The binder covers a patch of helix and strand on a TrmB N-terminal domain-containing transcription regulator from a Thermoproteota archaeon. The surface mixes positively charged side chains with aliphatic and aromatic ones.

Target sequence: MNLPKTLSEKLFASIEEILKLPKSAIYILQVLSKEKEATIEKLMELANISRRTAHECLKKMRDYGLVKRKASEIEGRLRYVYFLAPLPEIIEVLRKTLQRKLKNLEELQKRLGDEQNE

Starting binder, 68 residues: MTEKMKQALLEIYRDAVEYEGNPDDIDKEEVFYVIGRMVLRKYGKYSPEEMEREIQENVEELKKLLAQ

Structure prediction before any mutation:
Amino acid sequence: MNLPKTLSEKLFASIEEILKLPKSAIYILQVLSKEKEATIEKLMELANISRRTAHECLKKMRDYGLVKRKASEIEGRLRYVYFLAPLPEIIEVLRKTLQRKLKNLEELQKRLGDEQNE
Amino acid sequence: MTEKMKQALLEIYRDAVEYEGNPDDIDKEEVFYVIGRMVLRKYGKYSPEEMEREIQENVEELKKLLAQ
């Protein structure tokens, strides 16, 4: 994915804030915004994180729908390569999360109004 | 299917699981297909039609070997 630097920074800040992702996950997203795809070892190297941290963050980001992977043949071995989900999909994940948070707040507001009238 | 091919199927799978560090986080359908194709490319010479059939045979064999 090739995004202008300023837009990428705004997107990743939004992701971190809305989804409360750890910094290591944001480092992985930053690497993937510059690389087309990467193995876990490449991510460990470029984001300067342990294998365990990379696995945990990648699993979480895949569960959210921010990152995808595919099985590939690399030098006669099977390896997963990771890549960013398409930008529209990432934005939709964020939009749905914000909608859920807004709905929950509106329900709280309604309950508070009901208790005042009781 | 030769013993050499069966061992290659297992070795590729076990190497991938070790590399990823979590066998439960493996998309078996995708992974078995790719492994089946890798072994077939290394040891087989087939037409396109035969290739898909033989890949599925390798997929089924790998499932069988892992269930043992």

The binder's first helix lies by target Arg51, His55 and the strand from Arg77 to Tyr80. The following loop reaches target Arg62 and Arg69, and the second helix covers target Ala71 and Leu78. All structures and binding outcomes here are computed predictions that experiments would have to confirm. Every edit is in the binder, and each variant is built on and compared with the current lead, initially the starting design.

What happens with Glu20Val and Asp27Ile? The variant ranks far worse. In the lead, Glu20 rests against target Tyr80 and its backbone hydrogen-bonds to target His55, while Asp27's backbone bonds to Tyr80. With both acids replaced by branched hydrophobic residues, no reliable pose emerges, and neither edit can be singled out.

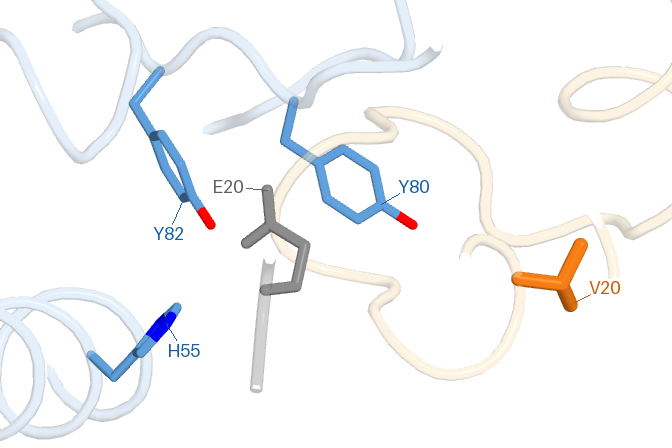
Glu20Val, overlaid on the lead's pose near target His55, Tyr80 and Tyr82, with the old side chain gray, the new one orange and target residues blue. Dashes in these pictures mark polar contacts in a single prediction; the description keeps to bonds found in a majority of the models.

How do Glu20Ser and Glu30Phe fare? They also rank far worse, with no dependable placement. Glu30 lies against target Lys70 and Ala71 and accepts a hydrogen bond from Ala71's backbone. Phenylalanine cannot make that bond, though shortening residue 20 may matter too.

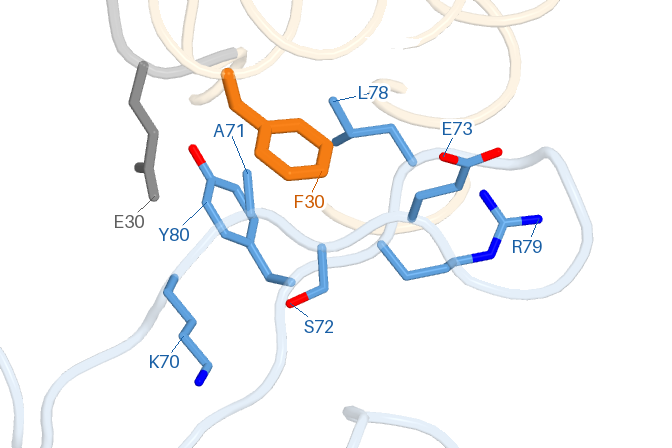
Glu30Phe, overlaid on the lead's pose near target Lys70, Ala71 and Leu78.

What about Ile12Val with Asp27Ala? This pair ranks worse. Residue 12 only grazes target Leu78 either way, and Ala27 keeps the backbone bond to target Tyr80. Binder Asp15 and Ile26 even gain contacts, so the explanation may lie elsewhere, perhaps in losing an acid near target Arg69.

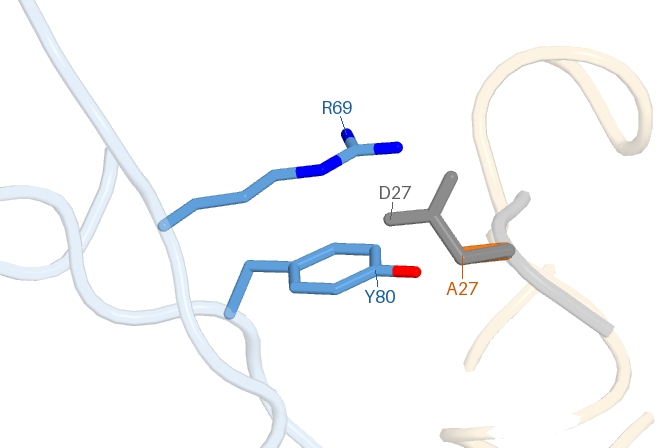
Asp27Ala beside target Arg69 and Tyr80.

Does Lys4Glu make a difference? The ranking is about the same, and the lead stays. Neither side chain makes lasting contact with the target, which fits an uneventful charge reversal.

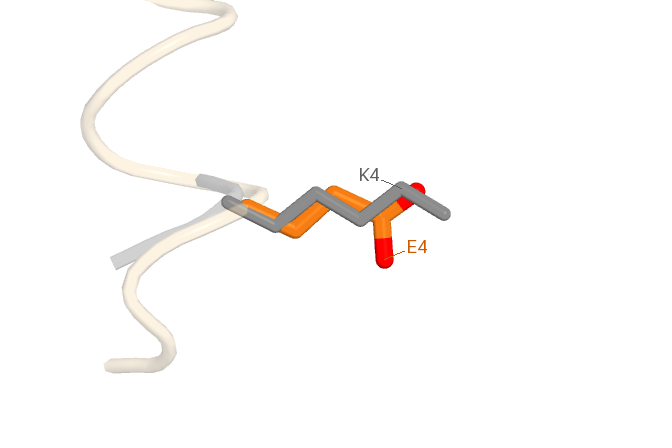
Lys4Glu, with no target residue close enough to draw.

Where do Glu20Asp and Val31Leu place the design? It ranks worse. Asp20 retains the contacts with target His55 and Tyr80, and Leu31 reaches Tyr80 as well as target Leu78, which valine already touched. The contacts do not account for the drop.

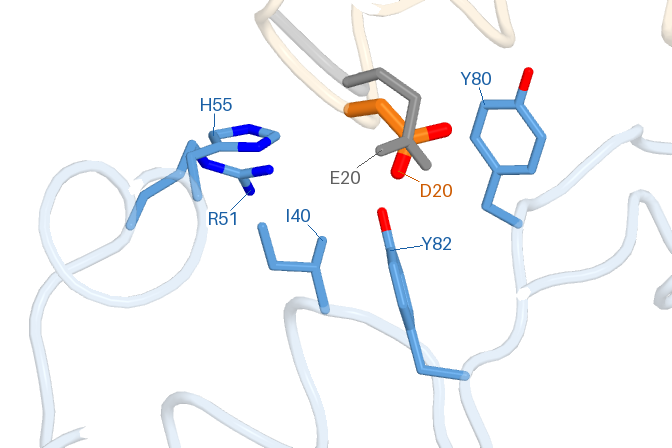
Glu20Asp near target Arg51, His55 and Tyr80.

What follows from Glu30Lys and Val31Ile? The result ranks far worse, and its position on the target is uncertain. Lysine cannot accept the bond from target Ala71 and brings positive charge toward target Lys70. That is a plausible cause, but the larger residue 31, beside target Leu78, could contribute.

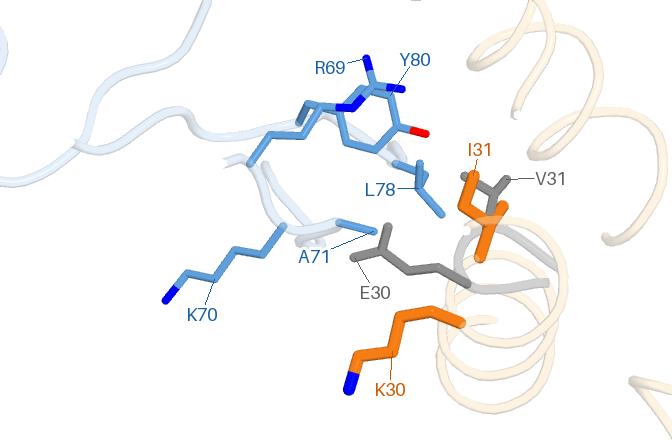
Val31Ile and Glu30Lys near target Lys70, Ala71 and Leu78.

How does Glu20Tyr do alongside Met38Leu? Far worse is the ranking, without a trustworthy pose. A bulky ring replaces the acid beside target Tyr80, and a branched side chain replaces the flexible methionine that spans target Glu73, Arg77 and Leu78. Either might disturb the fit.

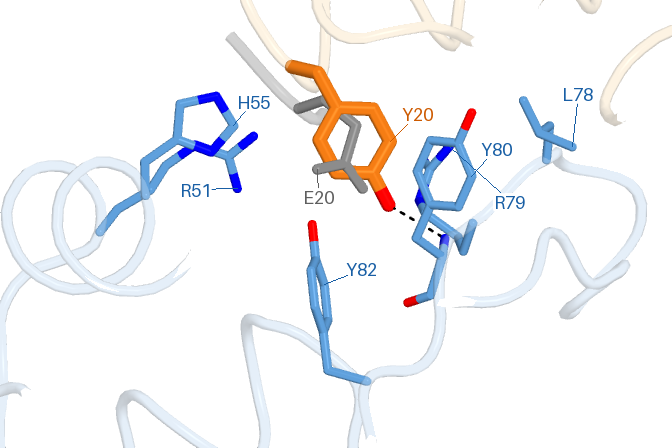
Glu20Tyr near target His55, Arg79 and Tyr80.

What do Ala16Phe and Glu57Lys bring? The variant ranks better and becomes the current lead, carrying both edits forward. Ala16 touched only target Leu78, whereas the phenylalanine ring extends across Leu78, Arg79 and Tyr80. Residue 57, in the third helix, has no steady contact before or after. Fuller coverage of the strand is the likelier explanation, although the edits are not tested separately.

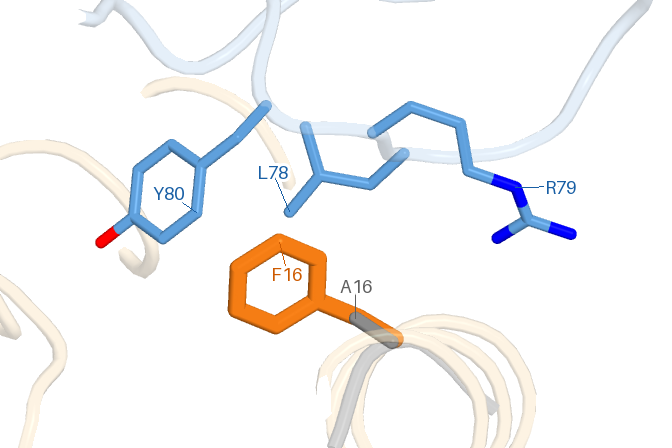
Ala16Phe beside target Leu78, Arg79 and Tyr80.

What is the effect of Asp15Glu with Met38Leu? They rank worse. Glu15 forms salt bridges with target Arg77 and Arg79, where this lead's Asp15 pairs only with Arg79. Leu38, however, keeps target Glu73 while losing Arg77 and Leu78, suggesting that methionine's reach is worth more than the added ion pair.

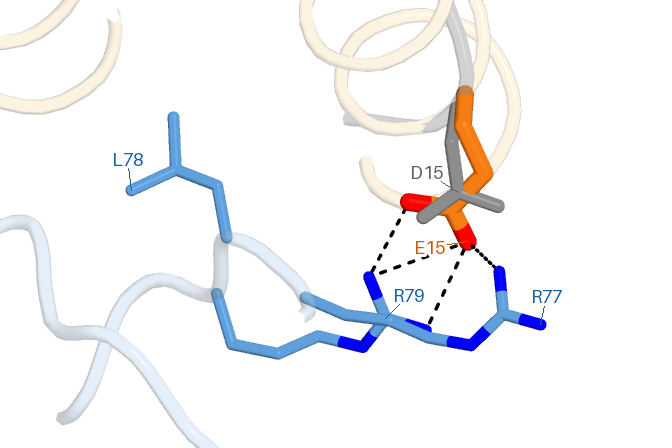
Asp15Glu near target Arg77, Leu78 and Arg79.

How do Asp25Gln and Glu30Gln compare? The ranking hardly moves, so neither is kept. Gln25 gives up salt bridges with target Arg62 and Arg69 and contact with target Lys59, but retains its backbone bond to Arg69. Gln30 preserves the contacts with target Lys70 and Ala71, including the hydrogen bond. Both charges appear dispensable when an amide takes their place.

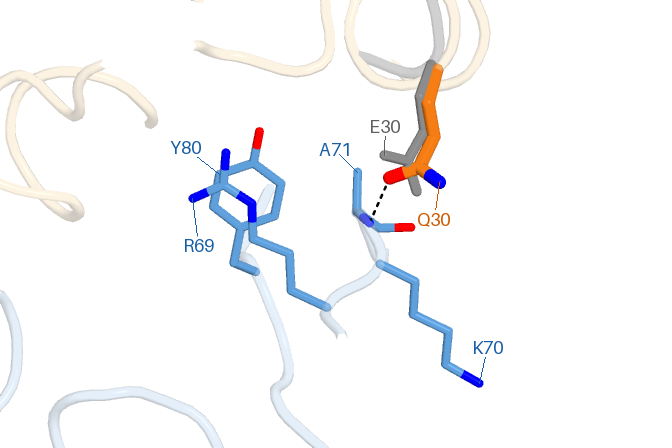
Glu30Gln near target Arg69, Lys70 and Ala71.

And Tyr19Ser together with Glu20Asp? This variant ranks about level with the lead, which remains. Serine loses the ring's contact with target Ile40 but hydrogen-bonds to target Glu41 and Arg79, perhaps in compensation, and the backbone bond to target Arg51 survives. Asp20 loses the bond to target His55 yet still touches Tyr80 and bonds to its backbone. Aspartate is therefore tolerable in this setting.

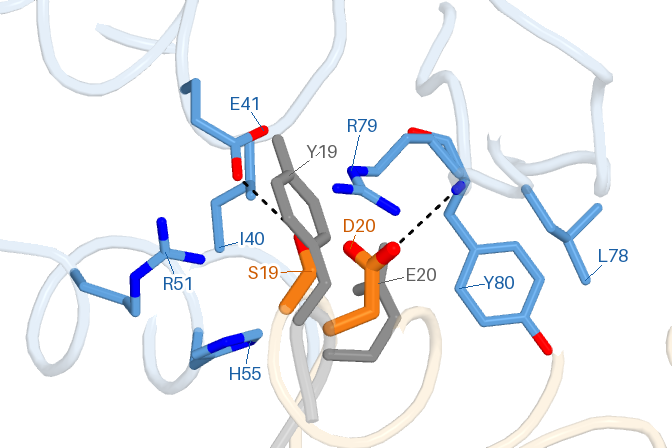
Tyr19Ser and Glu20Asp near target Ile40, Glu41, His55, Arg79 and Tyr80.

What comes of Tyr19Glu and Met38Pro? The design ranks far worse. Glu19 gains a salt bridge with target Arg51 but sits near the like-charged target Glu41. Pro38 loses target Arg77 and Leu78 and may distort its helix. Binder Val34 gains contacts, while Glu20 loses its hydrogen bonds to target His55 and Tyr80, so the disturbance spreads beyond the edits.

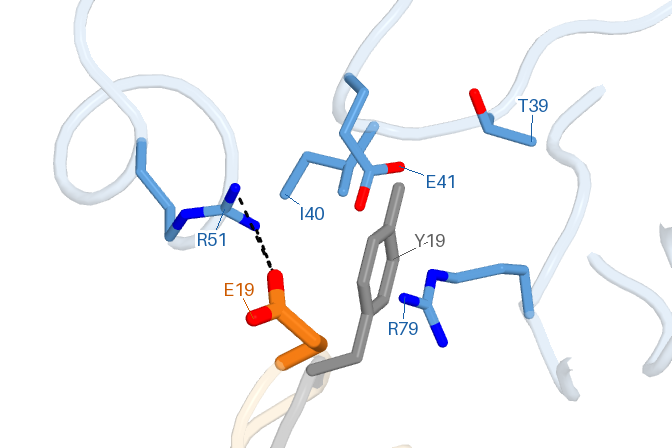
Tyr19Glu near target Ile40, Glu41, Arg51 and Arg79.

How does the binder respond to Asp15Arg and Phe16Ile? It ranks worse. Arg15 faces a pair of target arginines and makes no stable contact, forfeiting the salt bridge to Arg79. Ile16 touches target Leu78 but no longer Arg79 or Tyr80. Binder Glu20 also trades its hydrogen bonds for a salt bridge with target Arg69. Both the charge reversal and the missing ring could be responsible.

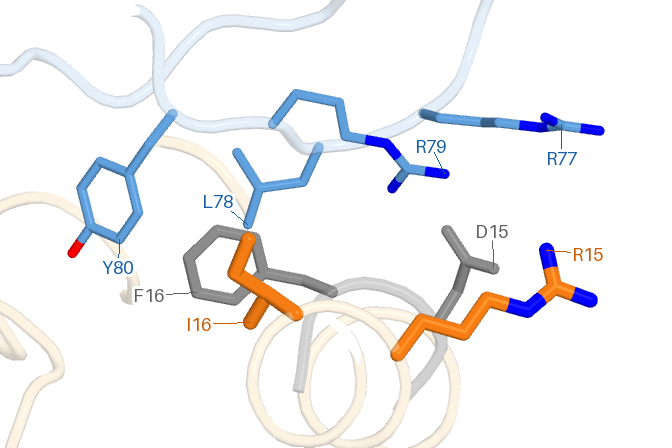
Phe16Ile and Asp15Arg beside target Arg77, Leu78, Arg79 and Tyr80.

What changes with Arg14Glu and Ile26Phe? The pair ranks better, and both edits pass into the new lead. In the loop, Ile26 only brushed target Arg69 and Tyr80, while Phe26 settles against Tyr80. This aromatic contact probably helps. Residue 14 stays clear of the target, though its new negative charge might also suit the basic surface.

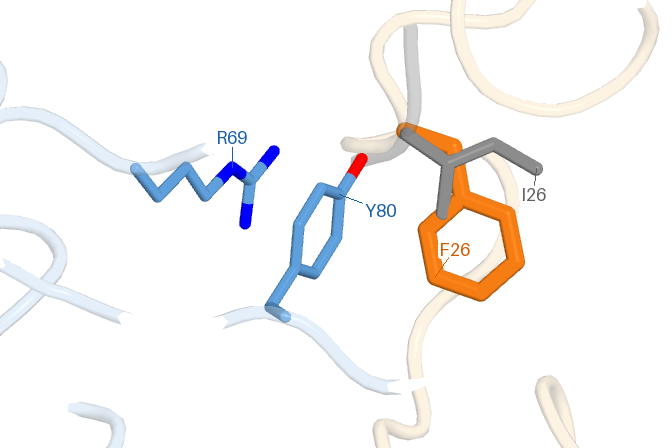
Ile26Phe beside target Arg69 and Tyr80.

Where do Asp27Leu and Glu30Val land? They rank far worse, and no convincing pose is found. In this lead, Asp27 forms a salt bridge with target Arg69 and hydrogen-bonds to target Tyr80, while Glu30 bonds to target Ala71. Hydrocarbon side chains can supply none of these polar interactions, a likely reason for the fall.

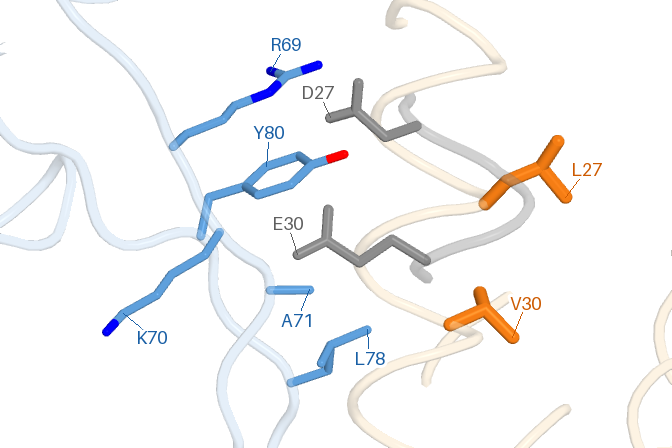
Glu30Val and Asp27Leu, overlaid on the lead's pose near target Arg69, Ala71 and Tyr80.

What does Glu20Tyr do when paired with Glu30His? The variant ranks far worse. His30 keeps glutamate's contacts, and Tyr20 touches target Arg79 and Tyr80 but loses the bond to target His55. Despite some gains elsewhere, binder Tyr19 leaves target Ile40, Asp25 loses its bridge to target Arg62, and Phe26 leaves Tyr80. The large ring at 20 may push its neighbors out of place, though histidine cannot be cleared.

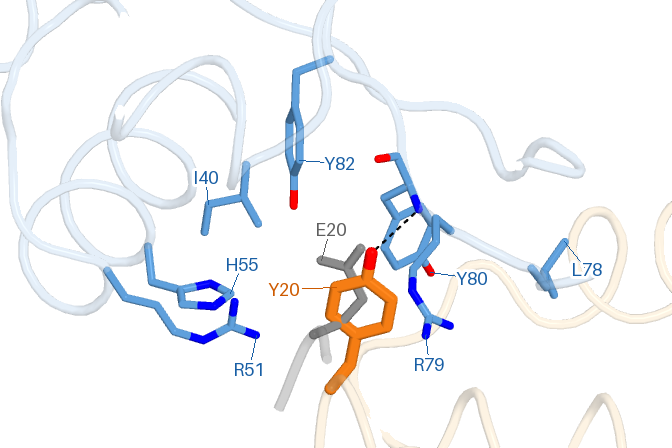
Glu20Tyr near target Ile40, His55, Arg79 and Tyr80.

What about Leu40Val on its own? It ranks better and is kept. This position in the binder's second helix has no persistent target contact with either side chain, so the interface contacts do not explain the gain. An effect on the binder's own packing is possible.

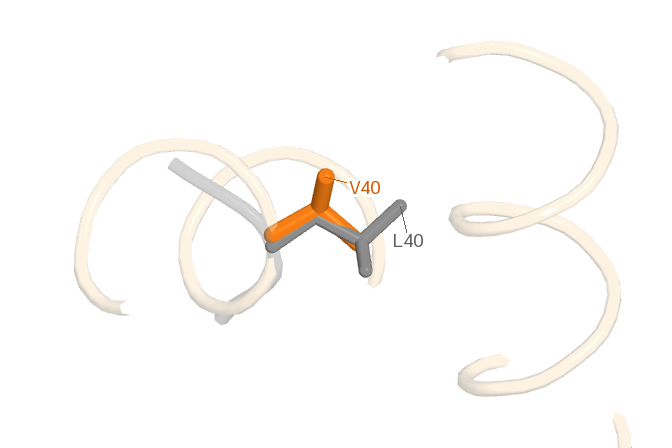
Leu40Val, with no target residue near enough to show.

That variant is the best overall. It carries Arg14Glu, Ala16Phe, Ile26Phe, Leu40Val and Glu57Lys, ranks far better than the start, and has a confidently predicted interface.

Final binder: MTEKMKQALLEIYEDFVEYEGNPDDFDKEEVFYVIGRMVVRKYGKYSPEEMEREIQKNVEELKKLLAQ

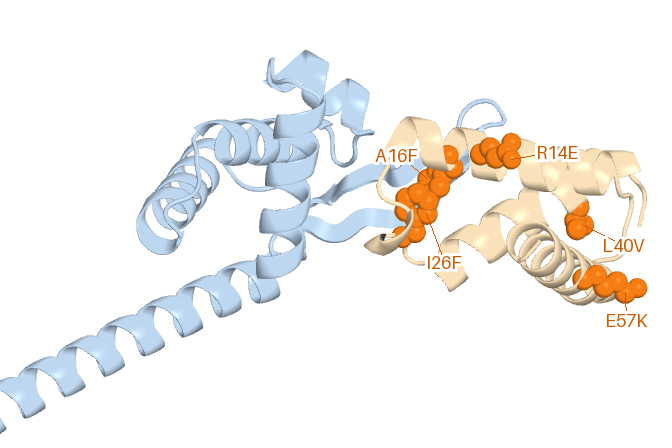
The final complex, with the target pale blue, the binder pale orange and side chains that differ from the start as orange spheres.

The predictions favor a binder that covers the target's Leu78 to Tyr80 strand with nonpolar side chains: phenylalanine at binder positions 16 and 26, with Val34, Ile35 and a long, flexible Met38 around Leu78. Around that center they favor polar partners: an acid at 15 for target Arg77 and Arg79, glutamate or possibly aspartate at 20 by Tyr80, aspartate at 27 for Arg69 and Tyr80, and glutamate or glutamine at 30 for Ala71's backbone. There is some latitude at 19, where tyrosine or serine serves, and at 25, where glutamine can stand in for aspartate. Valine is preferred at 40, away from the interface.

The predictions argue against hydrophobic replacements at 20, 27 and 30, tyrosine at 20, positive charge at 15 or 30, an acid at 19 near target Glu41, and leucine or proline at 38. Most of this evidence comes from paired edits, so each single preference remains an inference.